# Substitutions in a nanobody against an acetyltransferase

The target is an acetyltransferase from Actinomycetes: MDVAVSDAPERKRYEARTGDEVAGFAEYMLTDEMIVFTHTEVDPAYEGKGVGGALVRGALDHVRGSGRSVLPLCPFVKGWIQRHPDYADMVYKGRPSRVSD

The starting nanobody, numbered sequentially along its chain, is: QVQLVESGGGLVQAGGSLRLSCAASGRILSDSLFGWFRQAPGKEREFVAVVRWSSSSADYAHSVKGRFTISRDNAKNTVYLQMNSLKPEDTAVYYCAVIQPVDLFNAEIYWGQGTQVTVSS

Predicted starting complex, target first:
């Protein structure tokens, strides 16, 4: 299923839209250097149609151009990034975990 | 360099309230996040609430919105979690955390030892 993903800063979220409907969204909070994803939701009517994956991919592609790094507190975004290691370079790495450069 | 001590956990009946505190020792950088996470038995640690240290901007997990409020007292290096209308599913060990960006892709994450919250029906 094709959706259009765009930033909706007035609602502090990325939205996946099909036509005029919001099929899903990923809520965030901004700091100076971070975008912190806190909640992701896909409308039950659109579950199982790839909306969540398209939403996260489109959001992260847009963030890559923004100069902020990602902190995925939301389990959906975190899990998606774990399954798509090409996006791992966008994510803050914590300590004392095994994170290093 | 940051040590965190949680307090305020305990046993409470469903519908009750608790207030958790997290006192930090050490310097908290202004662009840091202070947060609460929780882990129930057999489940992964999950995000509960976060607040920007430099402002009052906060956000919450969907399951606690409207019931929990995070706040900060910068003078005391302390963050609070006011938990109202508690439900048995809120039963967990609650951890506070400070997330301090070091550079664009690296952060220091400090965890407290946890405080048990048990909500009986």
């Amino acid at each position: 299923m094709d959706v259009a993903v765009s930033d909706a800063p007035e609602r502090k979220r990325y939205e996946a839209r099909t036509g005029d409907e919001v099929a899903g969204f990923a809520e965030y909070m901004l700091t100076d250097e971070m975008i912190v994803f806190t909640h992701t939701e896909v409308d039950p009517a659109y579950e199982g149609k790839g909306v969540g994956g398209a939403l996260v991919r489109g959001a992260l592609d847009h963030v890559r151009g923004s100069g902020r790094s990602v902190l995925p507190l939301c389990p959906f975004v975190k899990g998606w990034i774990q399954r798509h290691p090409d996006y791992a370079d966008m994510v803050y790495k914590g300590r004392p975990s095994r994170v290093s450069d | 360099q940051v040590q965190l001590v949680e307090s305020g956990g305990g046993l409470v009946q469903a519908g009750g309230s608790l207030r958790l505190s997290c006192a930090a020792s050490g310097r908290i950088l202004s662009d840091s996040l202070f947060g609460w996470f929780r882990q129930a038995p057999g489940k992964e640690r999950e995000f509960v609430a976060v607040v920007r240290w430099s402002s009052s901007s906060a956000d919450y997990a969907h399951s606690v919105k409207g019931r929990f409020t995070i706040s900060r007292d910068n003078a005391k290096n302390t963050v609070y979690l006011q938990m109202n209308s508690l439900k048995p599913e809120d039963t967990a060990v609650y951890y506070c955390a400070v997330i301090q960006p070091v550079d664009l892709f690296n952060a220091e994450i400090y965890w407290g030892q946890g405080t048990q919250v048990t909500v009986s029906s």

All structures are computed, and whether a substitution strengthens, weakens or maintains binding is likewise a prediction, not a measurement.

## L104Q/I109Y

Problem: How does the starting design respond to L104Q/I109Y in CDR3?

Solution: The predicted effect is positive, and this mutant becomes the incumbent. Gln104 keeps leucine's backbone hydrogen bond to target Ser69. Tyr109 retains isoleucine's contact with target Gly94, reaches Leu71 and adds a backbone hydrogen bond with Ser97. The larger ring may explain the gain, though neither substitution is tested alone.

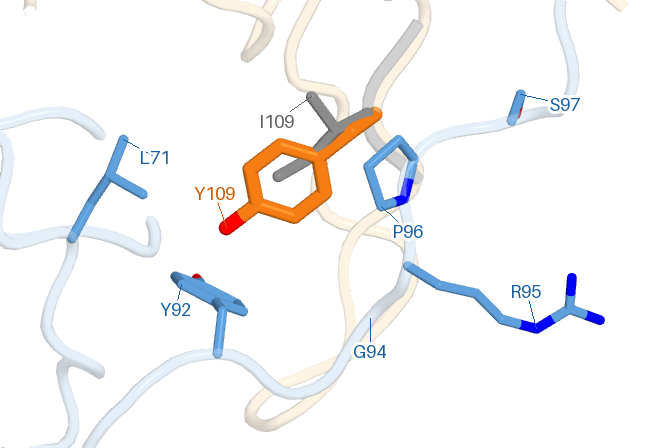
I109Y near target Leu71, Gly94 and Ser97, with the old side chain gray, the new one orange and target residues blue. Only one of the repeated predictions is pictured each time, with dashes for its possible hydrogen bonds; the text goes by what most predictions agree on, which may be fewer bonds.

## D31H/F105Q

Problem: What follows from D31H in CDR1 with F105Q in CDR3?

Solution: The pair is predicted to be neutral, so the incumbent stays. His31 rests against target Glu33, giving up aspartate's hydrogen bonds to Thr31 and Asp32 but also its charge repulsion with Asp32. Gln105 preserves the backbone hydrogen bond with target Lys93, which needs no aromatic ring.

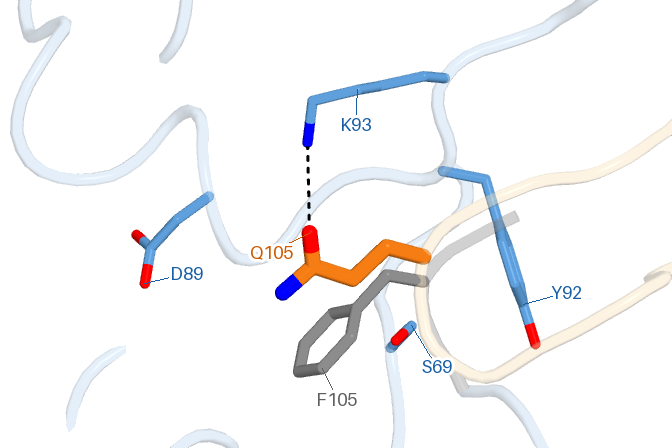
F105Q beside target Ser69, Asp89 and Lys93.

## D59N/I99R

Problem: How does D59N/I99R, spanning CDR2 and CDR3, fare?

Solution: It is predicted to be strongly deleterious, and no reliable complex emerges. In the incumbent, Asp59 hydrogen-bonds to target Thr38 and Ile99 lies against target Leu71. Arginine's charge may suit that hydrophobic spot poorly, but asparagine could share the blame.

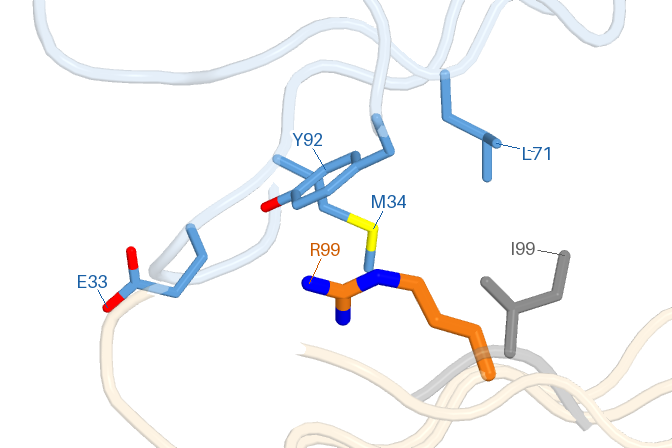
I99R overlaid on the earlier pose, near target Met34, Leu71 and Tyr92.

## A107V/Y109E

Problem: What does A107V/Y109E do to CDR3?

Solution: The predicted effect is strongly negative, leaving no trustworthy pose. The incumbent's Ala107 sits against target Tyr92 and pairs backbones with Lys93, while its Tyr109 covers target Leu71 and Gly94. Branched valine might crowd the pairing, and glutamate is a poor replacement for an aromatic surface.

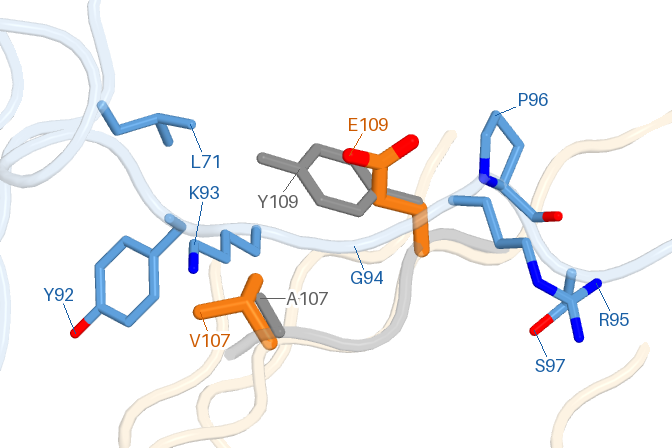
A107V/Y109E overlaid on the earlier pose, near target Leu71, Tyr92 and Gly94.

## R52L/D103E

Problem: What happens with R52L in CDR2 and D103E in CDR3?

Solution: This mutant is predicted to be beneficial and takes over as incumbent. Leu52 contacts target Met29 and Thr31 as arginine did, perhaps suiting them better without a charge. Glu103, like aspartate, only grazes target Tyr92. Elsewhere, binder Asp31 meets target Glu33, and the backbone hydrogen bond to target Ser69 passes from Gln104 to Phe105.

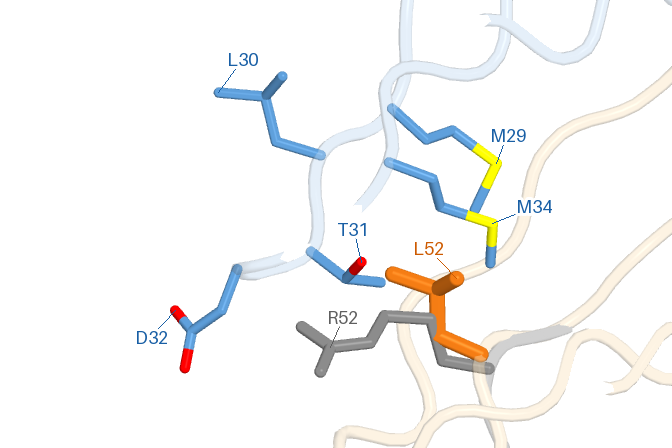
R52L beside target Met29 and Thr31.

## L52K/D59F

Problem: How does CDR2 respond to L52K/D59F?

Solution: The pair is predicted to be very harmful. Lys52 keeps target Thr31 but loses Met29. Phe59 still touches Met29 and removes a repulsion with target Glu27, yet cannot make aspartate's hydrogen bond to Thr38. Binder Val50 also leaves target Leu73. These losses apparently outweigh new contacts elsewhere.

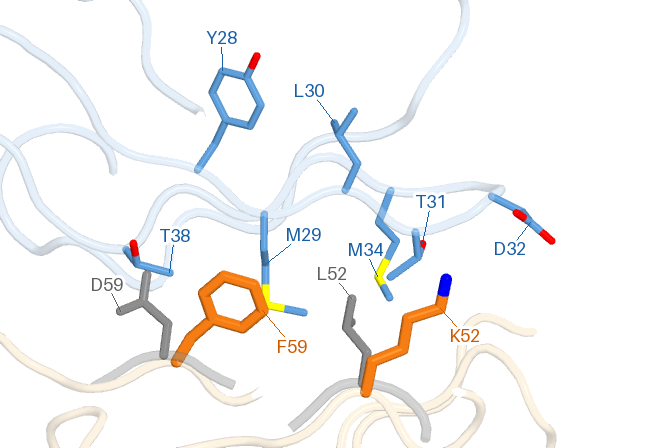
L52K/D59F near target Met29, Thr31 and Thr38.

## L33Y/Q104L

Problem: What comes of L33Y in CDR1 with Q104L in CDR3?

Solution: The predicted effect is sharply negative, with no dependable binding arrangement. The incumbent's Leu33 nestles against target Met34 and Val36, and its Gln104 hydrogen-bonds to the backbone of target Gly67. Leucine cannot make that bond, but the starting design tolerates it, so tyrosine's bulk is the likelier problem.

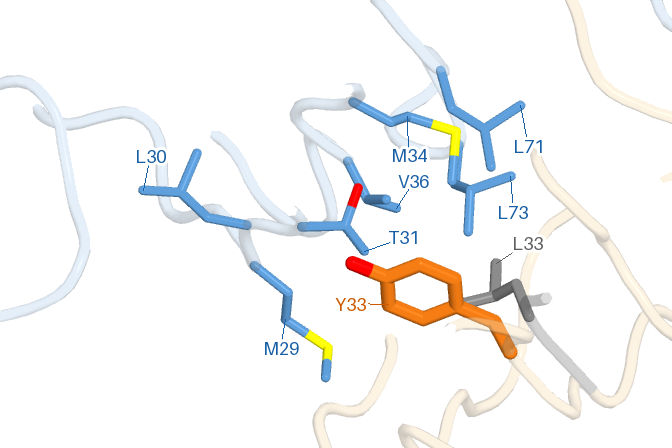
L33Y beside target Met34 and Val36.

## L33F/N106L

Problem: How does L33F in CDR1 fare alongside N106L in CDR3?

Solution: The mutant is predicted to be highly deleterious. The nanobody docks differently, with Phe33 touching target Met29 and Leu71 as well as Met34 and Val36. Position 106 stays peripheral, brushing target Ser97 instead of Tyr92 and Lys93. The ring's extra contacts may come at the cost of the original fit.

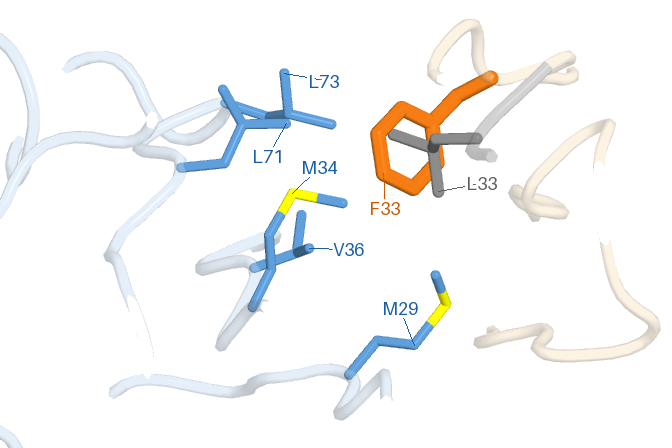
L33F among target Met29, Met34, Val36 and Leu71.

## L52F/A107Y

Problem: What if L52F/A107Y puts aromatic rings in CDR2 and CDR3?

Solution: A large negative effect is predicted, and the pose shifts. Phe52 trades target Met29 for Met34. Tyr107 leaves alanine's place by target Tyr92 for Leu71 and Leu73, hydrogen-bonding to the Pro72 backbone, while framework Phe37 loses Leu73. The rings may be too large for the original sites.

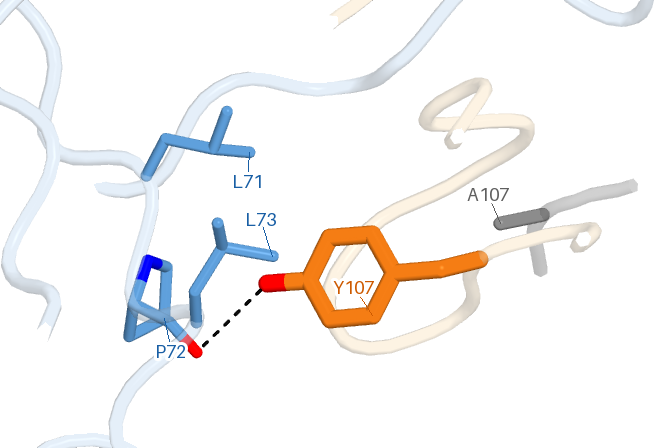
A107Y near target Leu71, Pro72 and Leu73, with the old binder overlaid on the new pose.

## L33M/F105L

Problem: What is the effect of L33M in CDR1 with F105L in CDR3?

Solution: It is predicted to be very harmful, and the nanobody adopts another pose. Met33 moves from target Met34 and Val36 to Leu71 and Leu73. Leu105 abandons phenylalanine's partners, target Ser69, Met90 and Lys93, for a patch around Lys78 and Val91. Preserving hydrophobicity alone does not seem to preserve the fit.

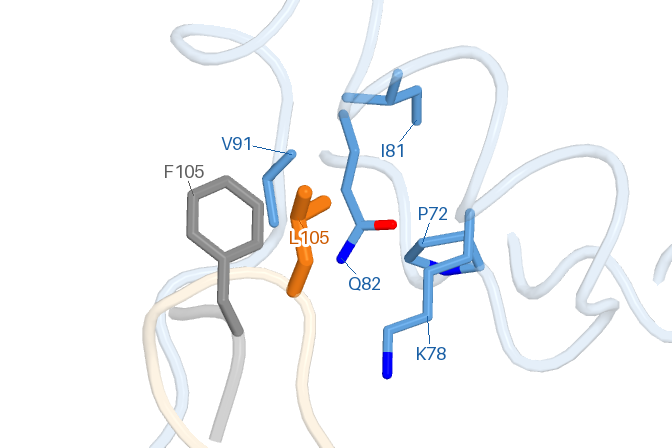
F105L near target Lys78, Ile81 and Val91, with the old binder overlaid on the new pose.

## Q104P/Y109I

Problem: How does CDR3 take Q104P/Y109I?

Solution: The predicted effect is negative. Pro104 lacks glutamine's hydrogen bond to target Gly67 and only skims Ser69. Ile109 keeps target Gly94 and pairs backbones with Arg95, but no longer reaches Leu71. This fits an advantage for tyrosine, although proline's rigidity could also matter.

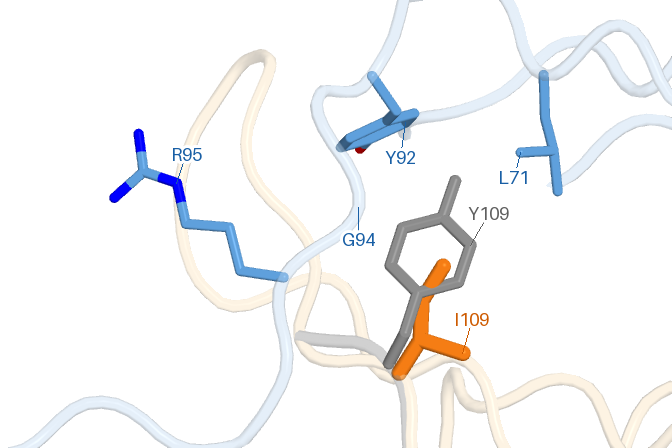
Y109I near target Leu71, Gly94 and Arg95.

## F105Q/Y109T

Problem: What happens when F105Q/Y109T makes two CDR3 positions smaller and more polar?

Solution: The mutant is predicted to be severely deleterious and finds no credible pose. It removes the rings that meet target Ser69 and Met90 (Phe105) and target Leu71, Gly94 and Arg95 (Tyr109). Gln105 is tolerated in an earlier background, so suspicion falls on Thr109 or on losing both rings together.

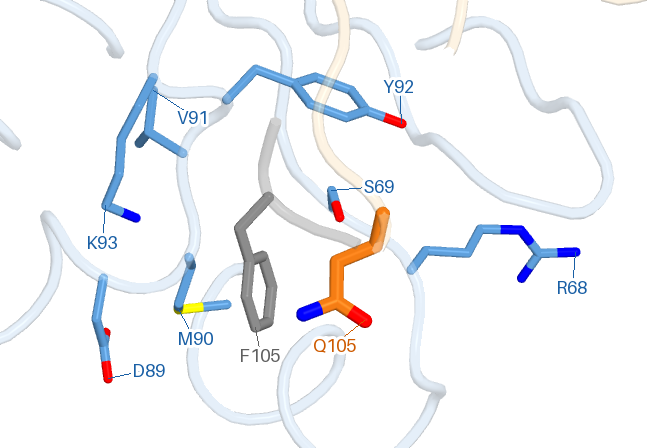
F105Q overlaid on the earlier pose, near target Ser69, Met90 and Lys93.

## L52F/F105L

Problem: What if L52F/F105L exchanges leucine and phenylalanine between CDR2 and CDR3?

Solution: The exchange is predicted to be very harmful. In a shifted pose, Phe52 adds target Leu30 and Val36 to leucine's contacts, while binder Leu33 loses target Met34. Leu105 retains target Met90 and Lys93 but lets go of Ser69. Either altered shape could be responsible.

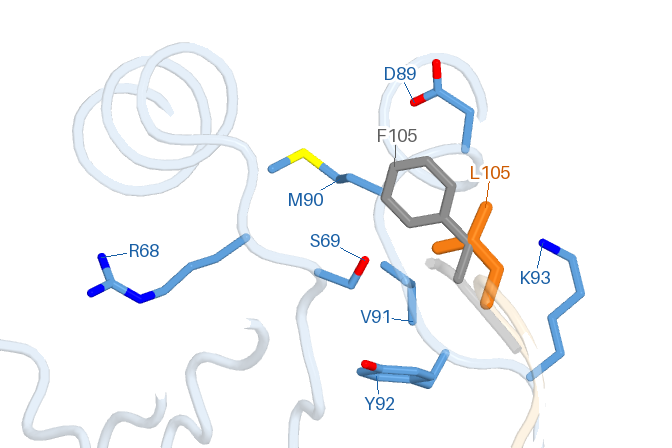
F105L beside target Ser69, Met90 and Lys93.

## S32G/L52I

Problem: How does S32G in CDR1 combine with L52I in CDR2?

Solution: The pair is predicted to be harmless but no improvement, and the incumbent remains. Ile52 meets target Met29 and Thr31 just as leucine does, consistent with their similar size and chemistry. Ser32 has no stable partner to lose, and Gly32 merely brushes target Met34.

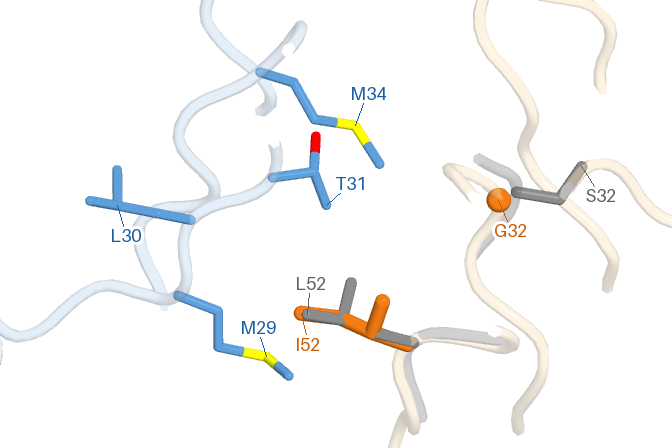
S32G/L52I near target Met29, Thr31 and Met34.

## P101L/A107V

Problem: What does P101L/A107V do in CDR3?

Solution: Its predicted effect is strongly negative. Leu101 leaves proline's site on target Met34 and Tyr92 for Glu33. Val107 still touches Tyr92, but the hydrogen bonds from Gln104 to target Gly67 and from Phe105 to target Ser69 disappear. Losing proline's constraint or enlarging alanine may distort the loop.

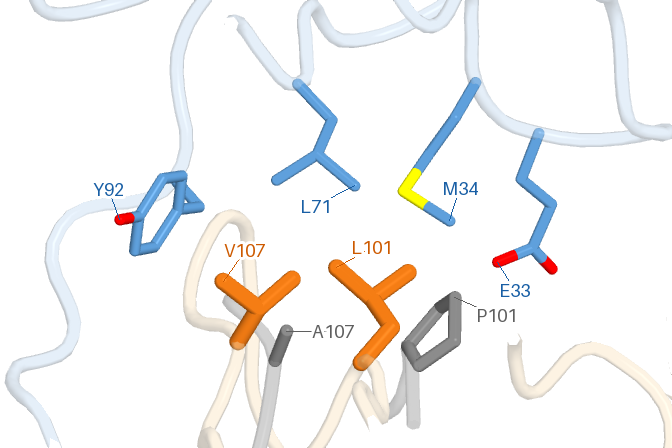
P101L/A107V near target Glu33, Met34 and Tyr92.

## A58T/E108A

Problem: What follows from A58T in CDR2 with E108A in CDR3?

Solution: The mutant is predicted to be helpful and becomes the incumbent. Thr58, like alanine, only grazes target Met29. Glu108 has no steady partner in the preceding incumbent, and Ala108 lightly touches target Arg95. Binder Asp31 and Pro101 lose contact with target Glu33 and Met34, respectively. The contacts do not explain the gain.

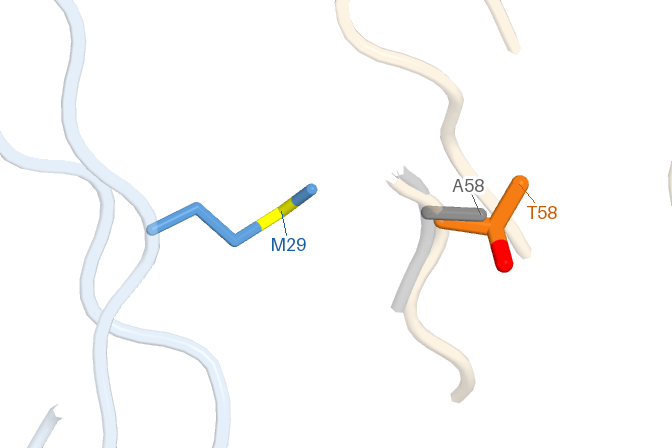
A58T beside target Met29.

## S57Y/F105L

Problem: How does S57Y in CDR2 fare with F105L in CDR3?

Solution: The pair is predicted to be strongly deleterious, and the complex cannot be placed reliably. The incumbent's Ser57 just reaches target Met29, whereas its Phe105 engages target Ser69, Met90 and Lys93. Every mutant carrying Leu105 fares badly, which implicates leucine without clearing Tyr57.

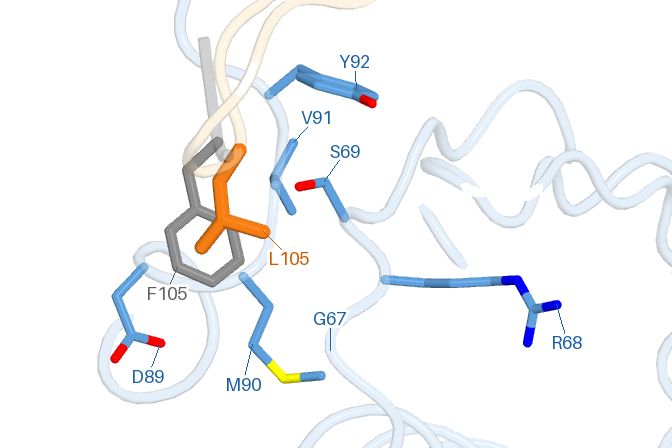
F105L overlaid on the earlier pose, near target Ser69 and Met90.

## A108E/Y109E

Problem: What if A108E/Y109E places adjacent glutamates in CDR3?

Solution: The predicted effect is heavily negative. The pose shifts, and Glu108 forms a salt bridge with target Arg98. Glu109 has no lasting partner, losing tyrosine's contact with target Gly94 and its hydrogen bond to the Tyr92 backbone. Since earlier incumbents carry Glu108, Y109E is the likelier cause.

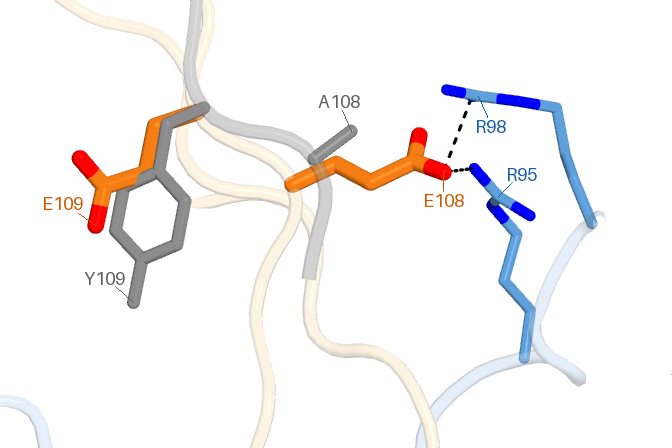
A108E/Y109E near target Arg95 and Arg98, with the old binder overlaid on the new pose.

## The resulting design

The best design carries R52L/A58T/D103E/L104Q/E108A/I109Y. It has a confidently modelled interface and a large predicted advantage over the start.

Its sequence is: QVQLVESGGGLVQAGGSLRLSCAASGRILSDSLFGWFRQAPGKEREFVAVVLWSSSSTDYAHSVKGRFTISRDNAKNTVYLQMNSLKPEDTAVYYCAVIQPVEQFNAAYYWGQGTQVTVSS

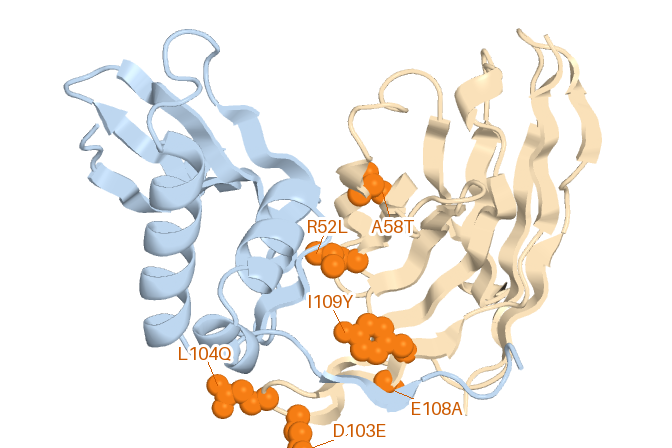
The final complex, with the target pale blue, the binder pale orange and side chains that differ from the start as orange spheres.

## What the target wants

The predictions favor a CDR3 whose backbone pairs with target Lys93 and Arg95 through binder positions 105 and 107. They favor Pro101 and a small Ala107 against target Tyr92, and tyrosine at 109 beside Gly94. Phe105 suits target Ser69 and Met90, though glutamine is tolerated in one background, and Gln104 offers a hydrogen bond to target Gly67.

On the target's strands, the predictions favor medium aliphatic side chains: binder Leu33 on Val36, leucine or isoleucine at 52 on Met29, and Ile99 on Leu71. Binder Phe37, Phe47 and Val50 cover target Leu73, while Asp59 hydrogen-bonds to target Thr38.

They disfavor aromatic rings at 33, 52 and 107, leucine at 105, glutamate or threonine at 109, and loss of Asp59. Because all substitutions come in pairs, these preferences remain inferences. Extra contacts gained in a displaced pose do not bring better predicted binding in these mutants.